The starting design is a 64-residue minibinder with two helices, and it has no reliably predicted position on its target, the transcriptional regulator MntR from Geovibrio. All structures are predictions, and every verdict on binding is calculated from them rather than measured.

Target sequence: MNAVNSAPLTPSQENYLEWVYRFSENGEVRVSDIAKKLGVSLPSVSRAVSTLAKMGLLTHESYGKIGMTAEGRTVGKSIVRRDKCLTKLLVDILGMEPEEADPEVHRLEHLISGRVLPRLEILVHYAVSDPVWLERLHRQINDGAEGKTEESSFGIGETPIHKGAVVEKRNK

Starting sequence: GPRSDEEKRELKRARIELLIALLIYMLAAADARESGNDEESRRDLRRARNLYLSARRRYLRASQ

Each candidate is compared with the parent, the best design so far. Substitutions are always in the binder.

The first candidate carries R15→I in helix 1, and predicted affinity rises sharply. The binder now takes a defined pose, with I15 against target I141, G144 and F154. This largely nonpolar patch probably suits a compact hydrophobic side chain better than a charged arginine. The candidate becomes the parent.

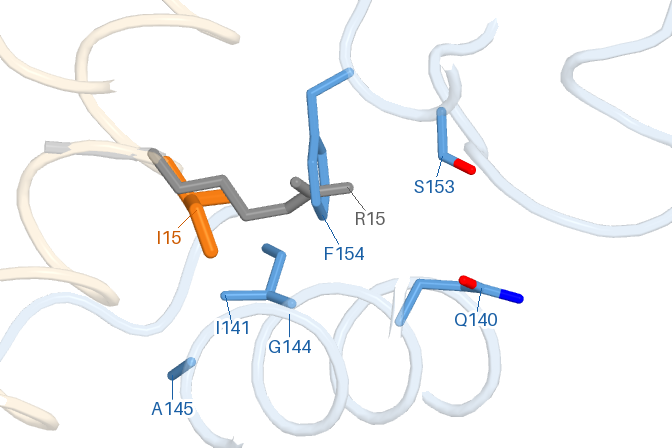
R15→I near target I141, G144 and F154, with the old side chain gray, the new one orange and target residues blue, as in all the close-ups. Each close-up shows one of several predicted models, with close polar atoms joined by dashes; the description keeps to bonds found in a majority of the models.

With L19→A, one turn along, the modelled interaction gets weaker. Leucine rests on target L94 and I141, whereas alanine only grazes L94. Lost hydrophobic contact may matter in this parent, though that need not hold in other backgrounds. L19 stays.

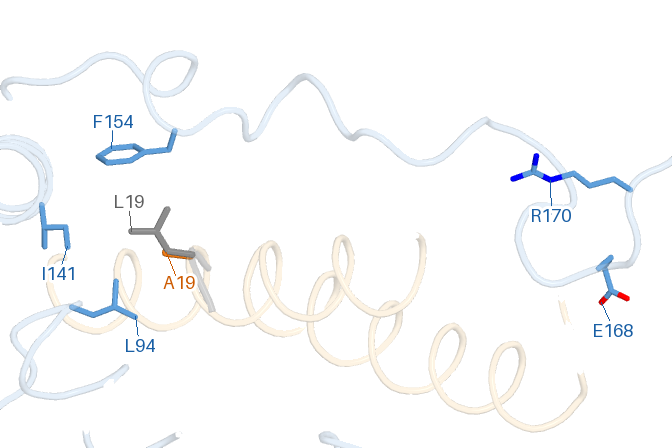
L19→A near target L94, I141 and F154.

L51→Y in helix 2 brings a predicted gain. Tyrosine keeps leucine's packing on target L108 and L111 and adds a hydrogen bond to target E104. A ring tipped with a hydroxyl seems well suited to this border between nonpolar and acidic surface. Elsewhere, binder L19 gains target F154 and binder I24 gains target L111, while contacts with target S113 and R115 lapse. Y51 is carried forward.

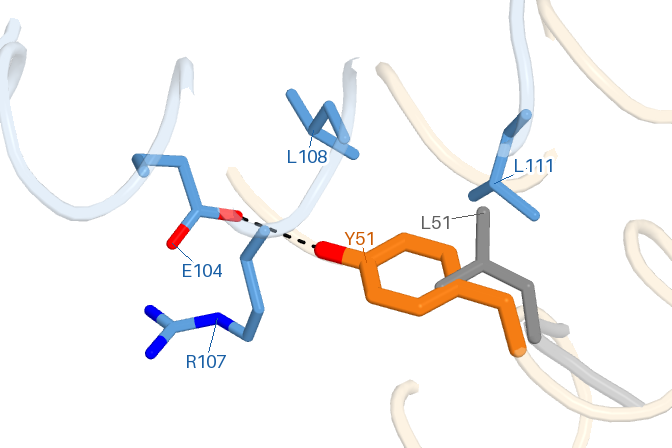
L51→Y near target E104, R107, L108 and L111.

A28→F in helix 1 leaves computed binding about level. Alanine has no steady partner, and the ring reaches target L111, S113 and V116. However, binder I24 loses target L111 and binder Y51 loses its hydrogen bond, which may cancel the benefit. The parent stands.

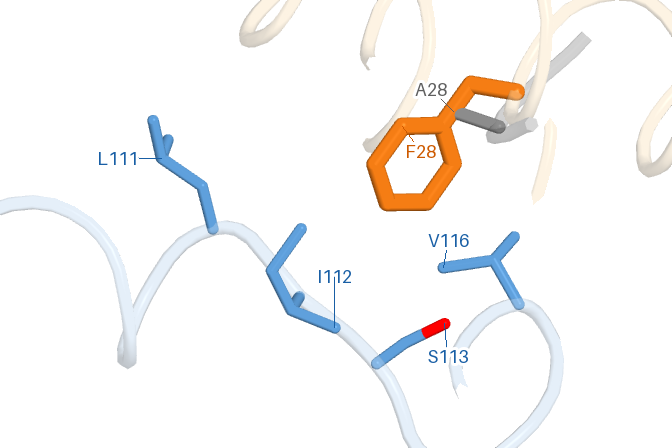
A28→F near target L111, S113 and V116.

S35→T is predicted to be harmless but no help. Both small hydroxyl side chains only brush target R115. Binder E40 and D44 regain contacts with target R115 and S113, to no evident advantage, and serine remains.

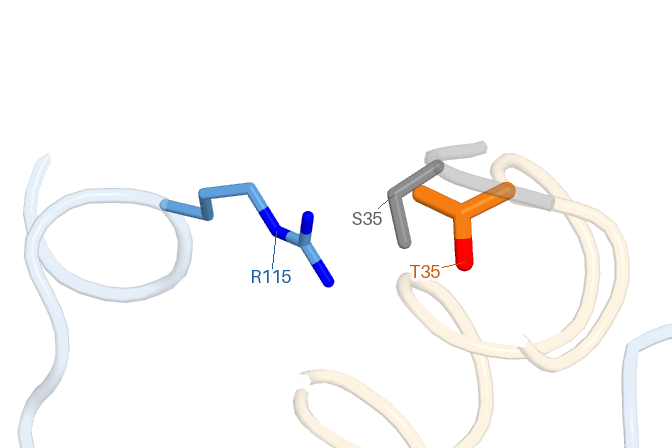
S35→T near target R115.

When I15→L and E17→Y are combined, predicted affinity falls. Leucine keeps target I141 and G144 but misses F154. Tyrosine removes glutamate's likely repulsion with target E104, hydrogen-bonding to it instead and touching target M96, but gives up a salt bridge to target R107. The salt bridge from binder K8 to target E146 also goes. Either substitution could be responsible, and neither is kept.

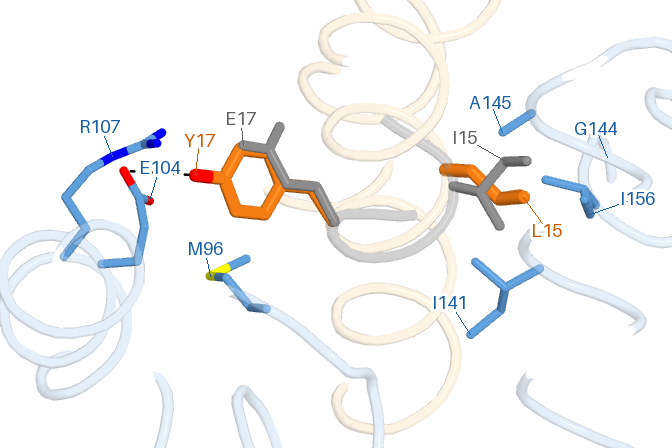
I15→L and E17→Y near target M96, E104, R107, I141 and G144.

L19→M makes little difference to the modelled interaction. Methionine covers target I141 and F154 as leucine does, consistent with their similar size and nonpolar character. The parent keeps leucine.

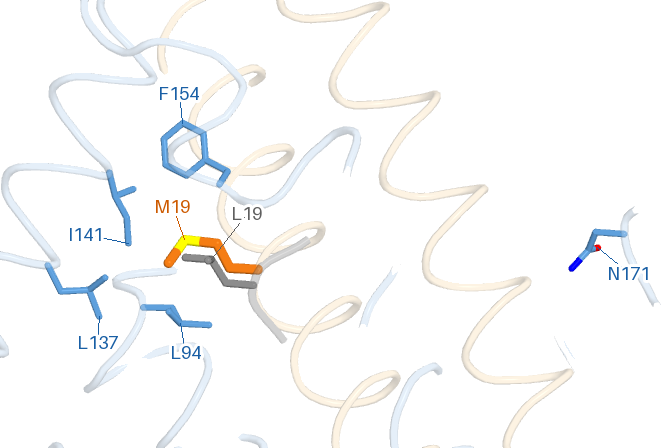
L19→M near target L94, I141 and F154.

Computed binding holds steady with S54→E in helix 2. Neither residue touches the target consistently, so the added charge has no obvious partner. It is not adopted.

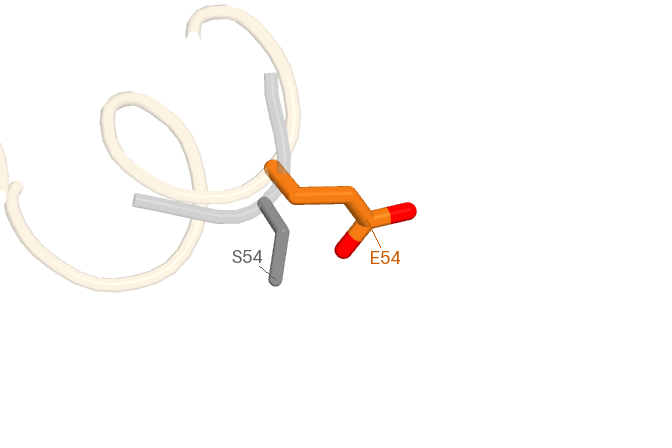
S54→E, with no target residue close enough to draw.

K12→L together with L19→I gives a predicted loss. Leucine at 12 lies on target I141 and A145, just as lysine does. Isoleucine at 19 keeps target I141 but trades F154 for L94, and binder R13 loses target M96 and its salt bridge to target E104. These shifts may contribute, but the two substitutions cannot be separated. Both are dropped.

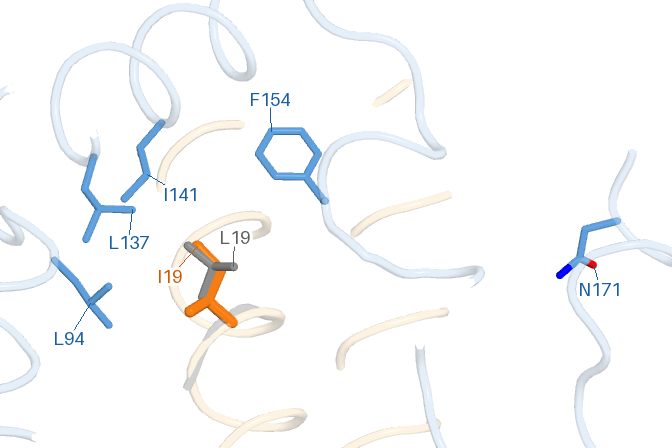
L19→I near target L94, I141 and F154.

Pairing E17→Y with D31→H is predicted to be harmful. Tyrosine again meets target M96 and E104 in place of the salt bridge to R107. Histidine, usually neutral, replaces aspartate's salt bridge to target R115 with a hydrogen bond, and binder R13 loses its bridge to target E104. Lost charge pairs are a plausible cause. Both candidates containing Y17 fare worse, although neither tests it alone. The parent is unchanged.

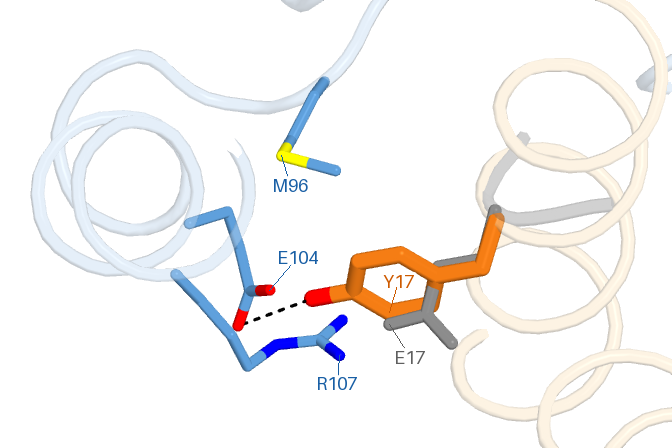
E17→Y near target M96, E104 and R107.

With R13→T and Y51→R, computed binding goes down steeply. The binder no longer has a dependable pose, so there are no new contacts to read. In the parent, R13 forms salt bridges to target E100 and E104, and Y51 covers target L108 and L111. Threonine cannot form those bridges, and arginine brings a charge toward the leucines and target R107. Either or both could explain the loss, and the pair is discarded.

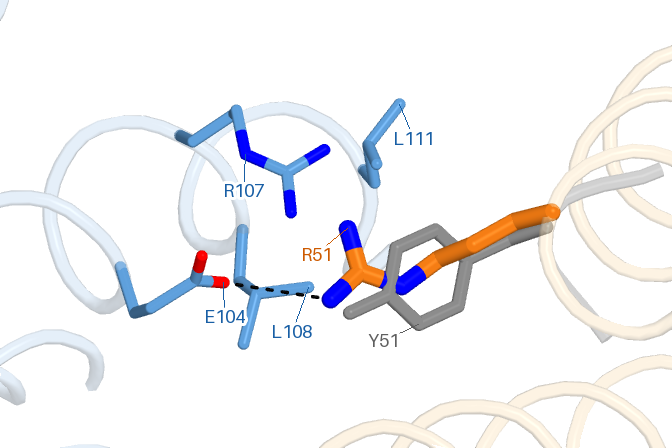
Y51→R near target E104, R107, L108 and L111.

The next candidate has L11→F and I24→F, and its modelled interaction is weaker. Position 11 touches target A145 with either side chain. At 24, the ring adds target L89 and L108 to isoleucine's L111 and I112. Broader contact does not explain a loss; crowding is possible but unproven. L11 and I24 remain.

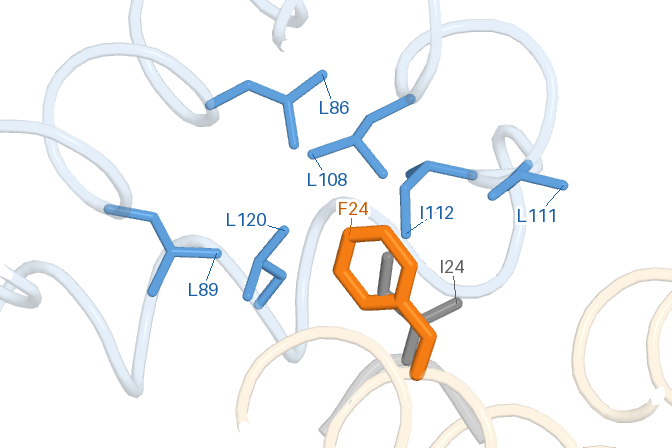
I24→F near target L89, L108, L111 and I112.

Predicted affinity rises with L22→T and R49→Y. Leucine at 22 scarcely meets target F154, while threonine sits against target I156. Arginine at 49 has no lasting contact, but tyrosine lies on target P160 and hydrogen-bonds to the backbone of target E158. Binder L18 also moves from target I156 to F154 and G155. The pair appears to fit this target loop better, whose exposed backbone offers partners for hydroxyl groups. Both substitutions enter the parent, with the credit undivided.

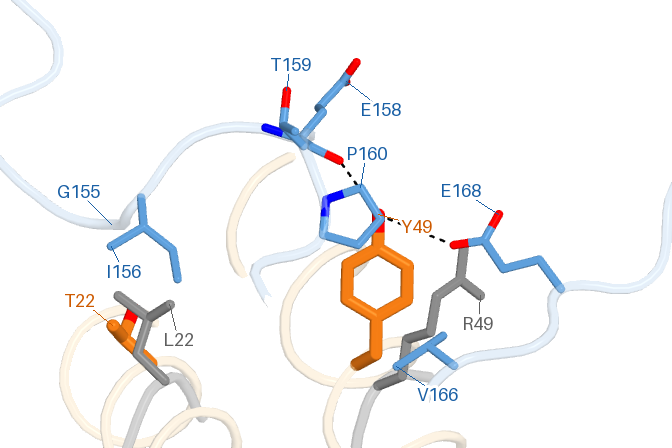
R49→Y and L22→T near target I156, E158 and P160.

R3→K, in the binder's N-terminal loop, yields neither a predicted gain nor a loss. Arginine only skims target A145 and G147, and lysine makes no steady contact, so little seems to be at stake. R3 stays.

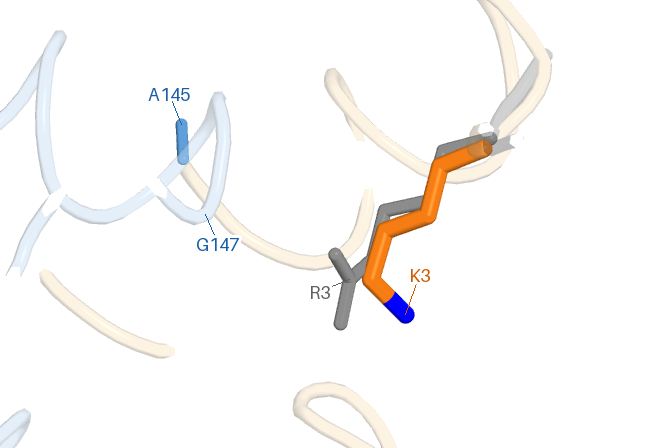
R3→K near target A145 and G147.

The combination of L18→Y and I20→A is predicted to be helpful. Tyrosine retains target F154 and G155, and both packs against and hydrogen-bonds to target E151. Alanine only lightly touches target L90, L94 and L108, where isoleucine packs. Meanwhile, binder T22 gains a hydrogen bond to the backbone of target F154, and binder I24 reaches target L108, though binder D31 loses a salt bridge to target R119. The new hydrogen bonds may help, and the smaller residue may let the helix settle differently, but neither substitution is isolated. This becomes the parent.

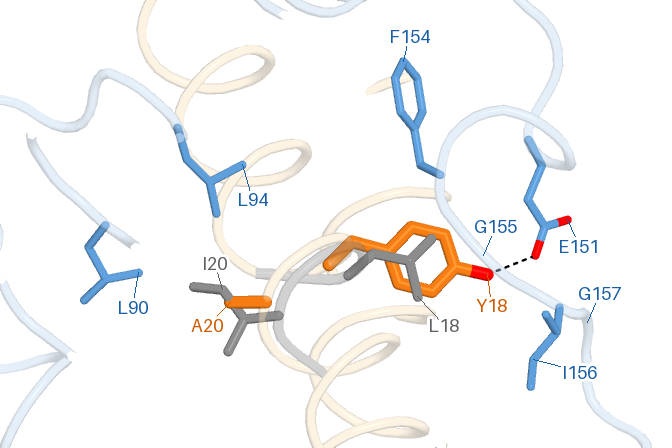
L18→Y and I20→A near target L90, L94, E151, F154 and G155.

L19→S leaves predicted affinity essentially unchanged. Leucine packs against target L94, I141 and F154, while serine retains only faint contact with L94 and F154. The contacts do not explain why this is tolerated when alanine earlier was not. Perhaps the present parent, anchored more widely, depends less on position 19. Leucine is retained.

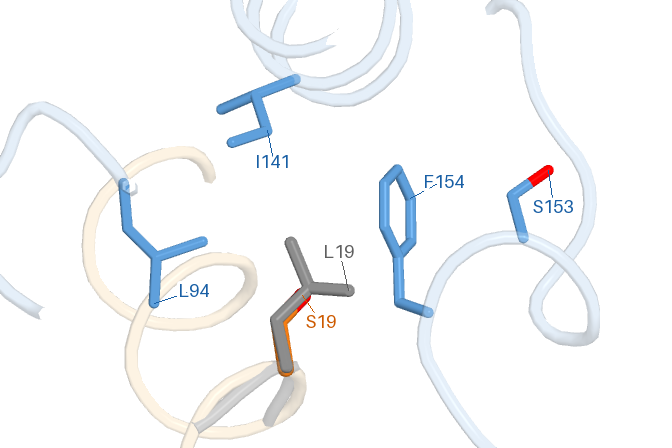
L19→S near target L94, I141 and F154.

With R33→K and R42→M, the modelled interaction is about as strong as before. Position 33 has no steady target contact either way. Methionine at 42 reaches target H162 and G164, which arginine does not, and binder N37 gains a hydrogen bond to that histidine. Binder Y25 and Y49 lose their hold on it, suggesting an exchange of contacts with no net benefit. Neither substitution is kept.

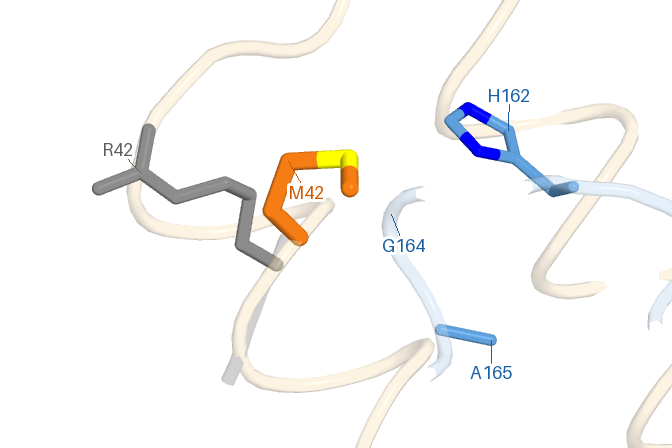
R42→M near target H162 and G164.

R42→M alone also leaves computed binding where it is. Methionine again touches target H162 and G164 while binder Y49 loses H162, supporting the idea of an even trade. The parent stands.

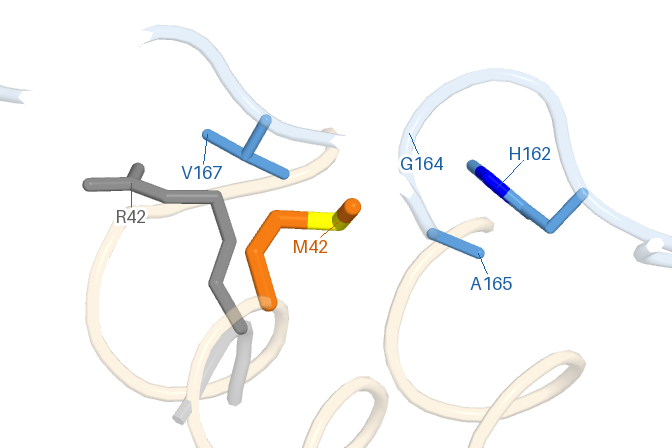
R42→M without a second substitution, near target H162 and G164.

The best design overall carries R15→I, L18→Y, I20→A, L22→T, R49→Y and L51→Y. Its interface is confidently modelled, and its predicted affinity is far above that of the start.

Final sequence: GPRSDEEKRELKRAIIEYLAATLIYMLAAADARESGNDEESRRDLRRAYNYYLSARRRYLRASQ

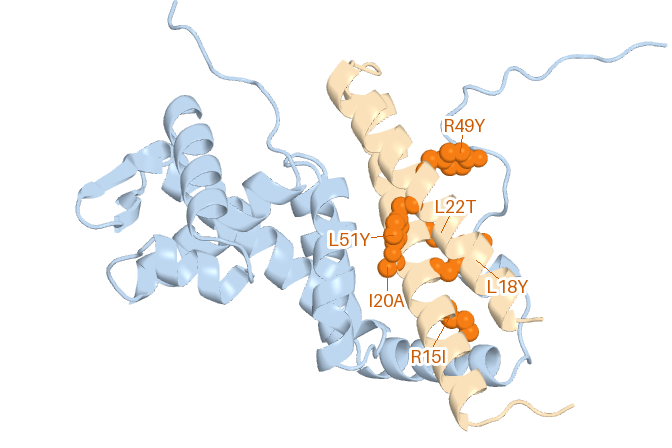
The final complex, with the target pale blue, the binder pale orange and side chains that differ from the start as orange spheres.

Against this target, the predictions favor a nonpolar face on binder helix 1. Isoleucine at 15, against target I141, G144 and F154, is the clearest single improvement. Binder I16, L19, L23, I24 and L27 extend that face across target L89, L94, M96, L108, I112, V116 and L120. Leucine or methionine serves at 19, and small residues there give mixed results.

Where nonpolar surface meets polar groups, the predictions favor tyrosine: at 51 beside target E104, L108 and L111, at 18 (together with A20) beside target E151 and F154, and at 49 (together with T22) on the target loop around E158 and P160. Binder Y25 and Y52 also hydrogen-bond to that loop. Complementary charges line the edges, with binder K8 facing target E146, R13 facing target E100, R56 facing target E151 and E158, and D31, E34 and D38 facing target R115 or R119.

The models argue against arginine at 15 and, from paired substitutions only, against removing the charges at 12, 13, 17 or 31, placing arginine at 51, or enlarging 11 and 24 to phenylalanine. Extra contacts that come at the expense of existing ones, as at 28 and 42, bring no predicted gain.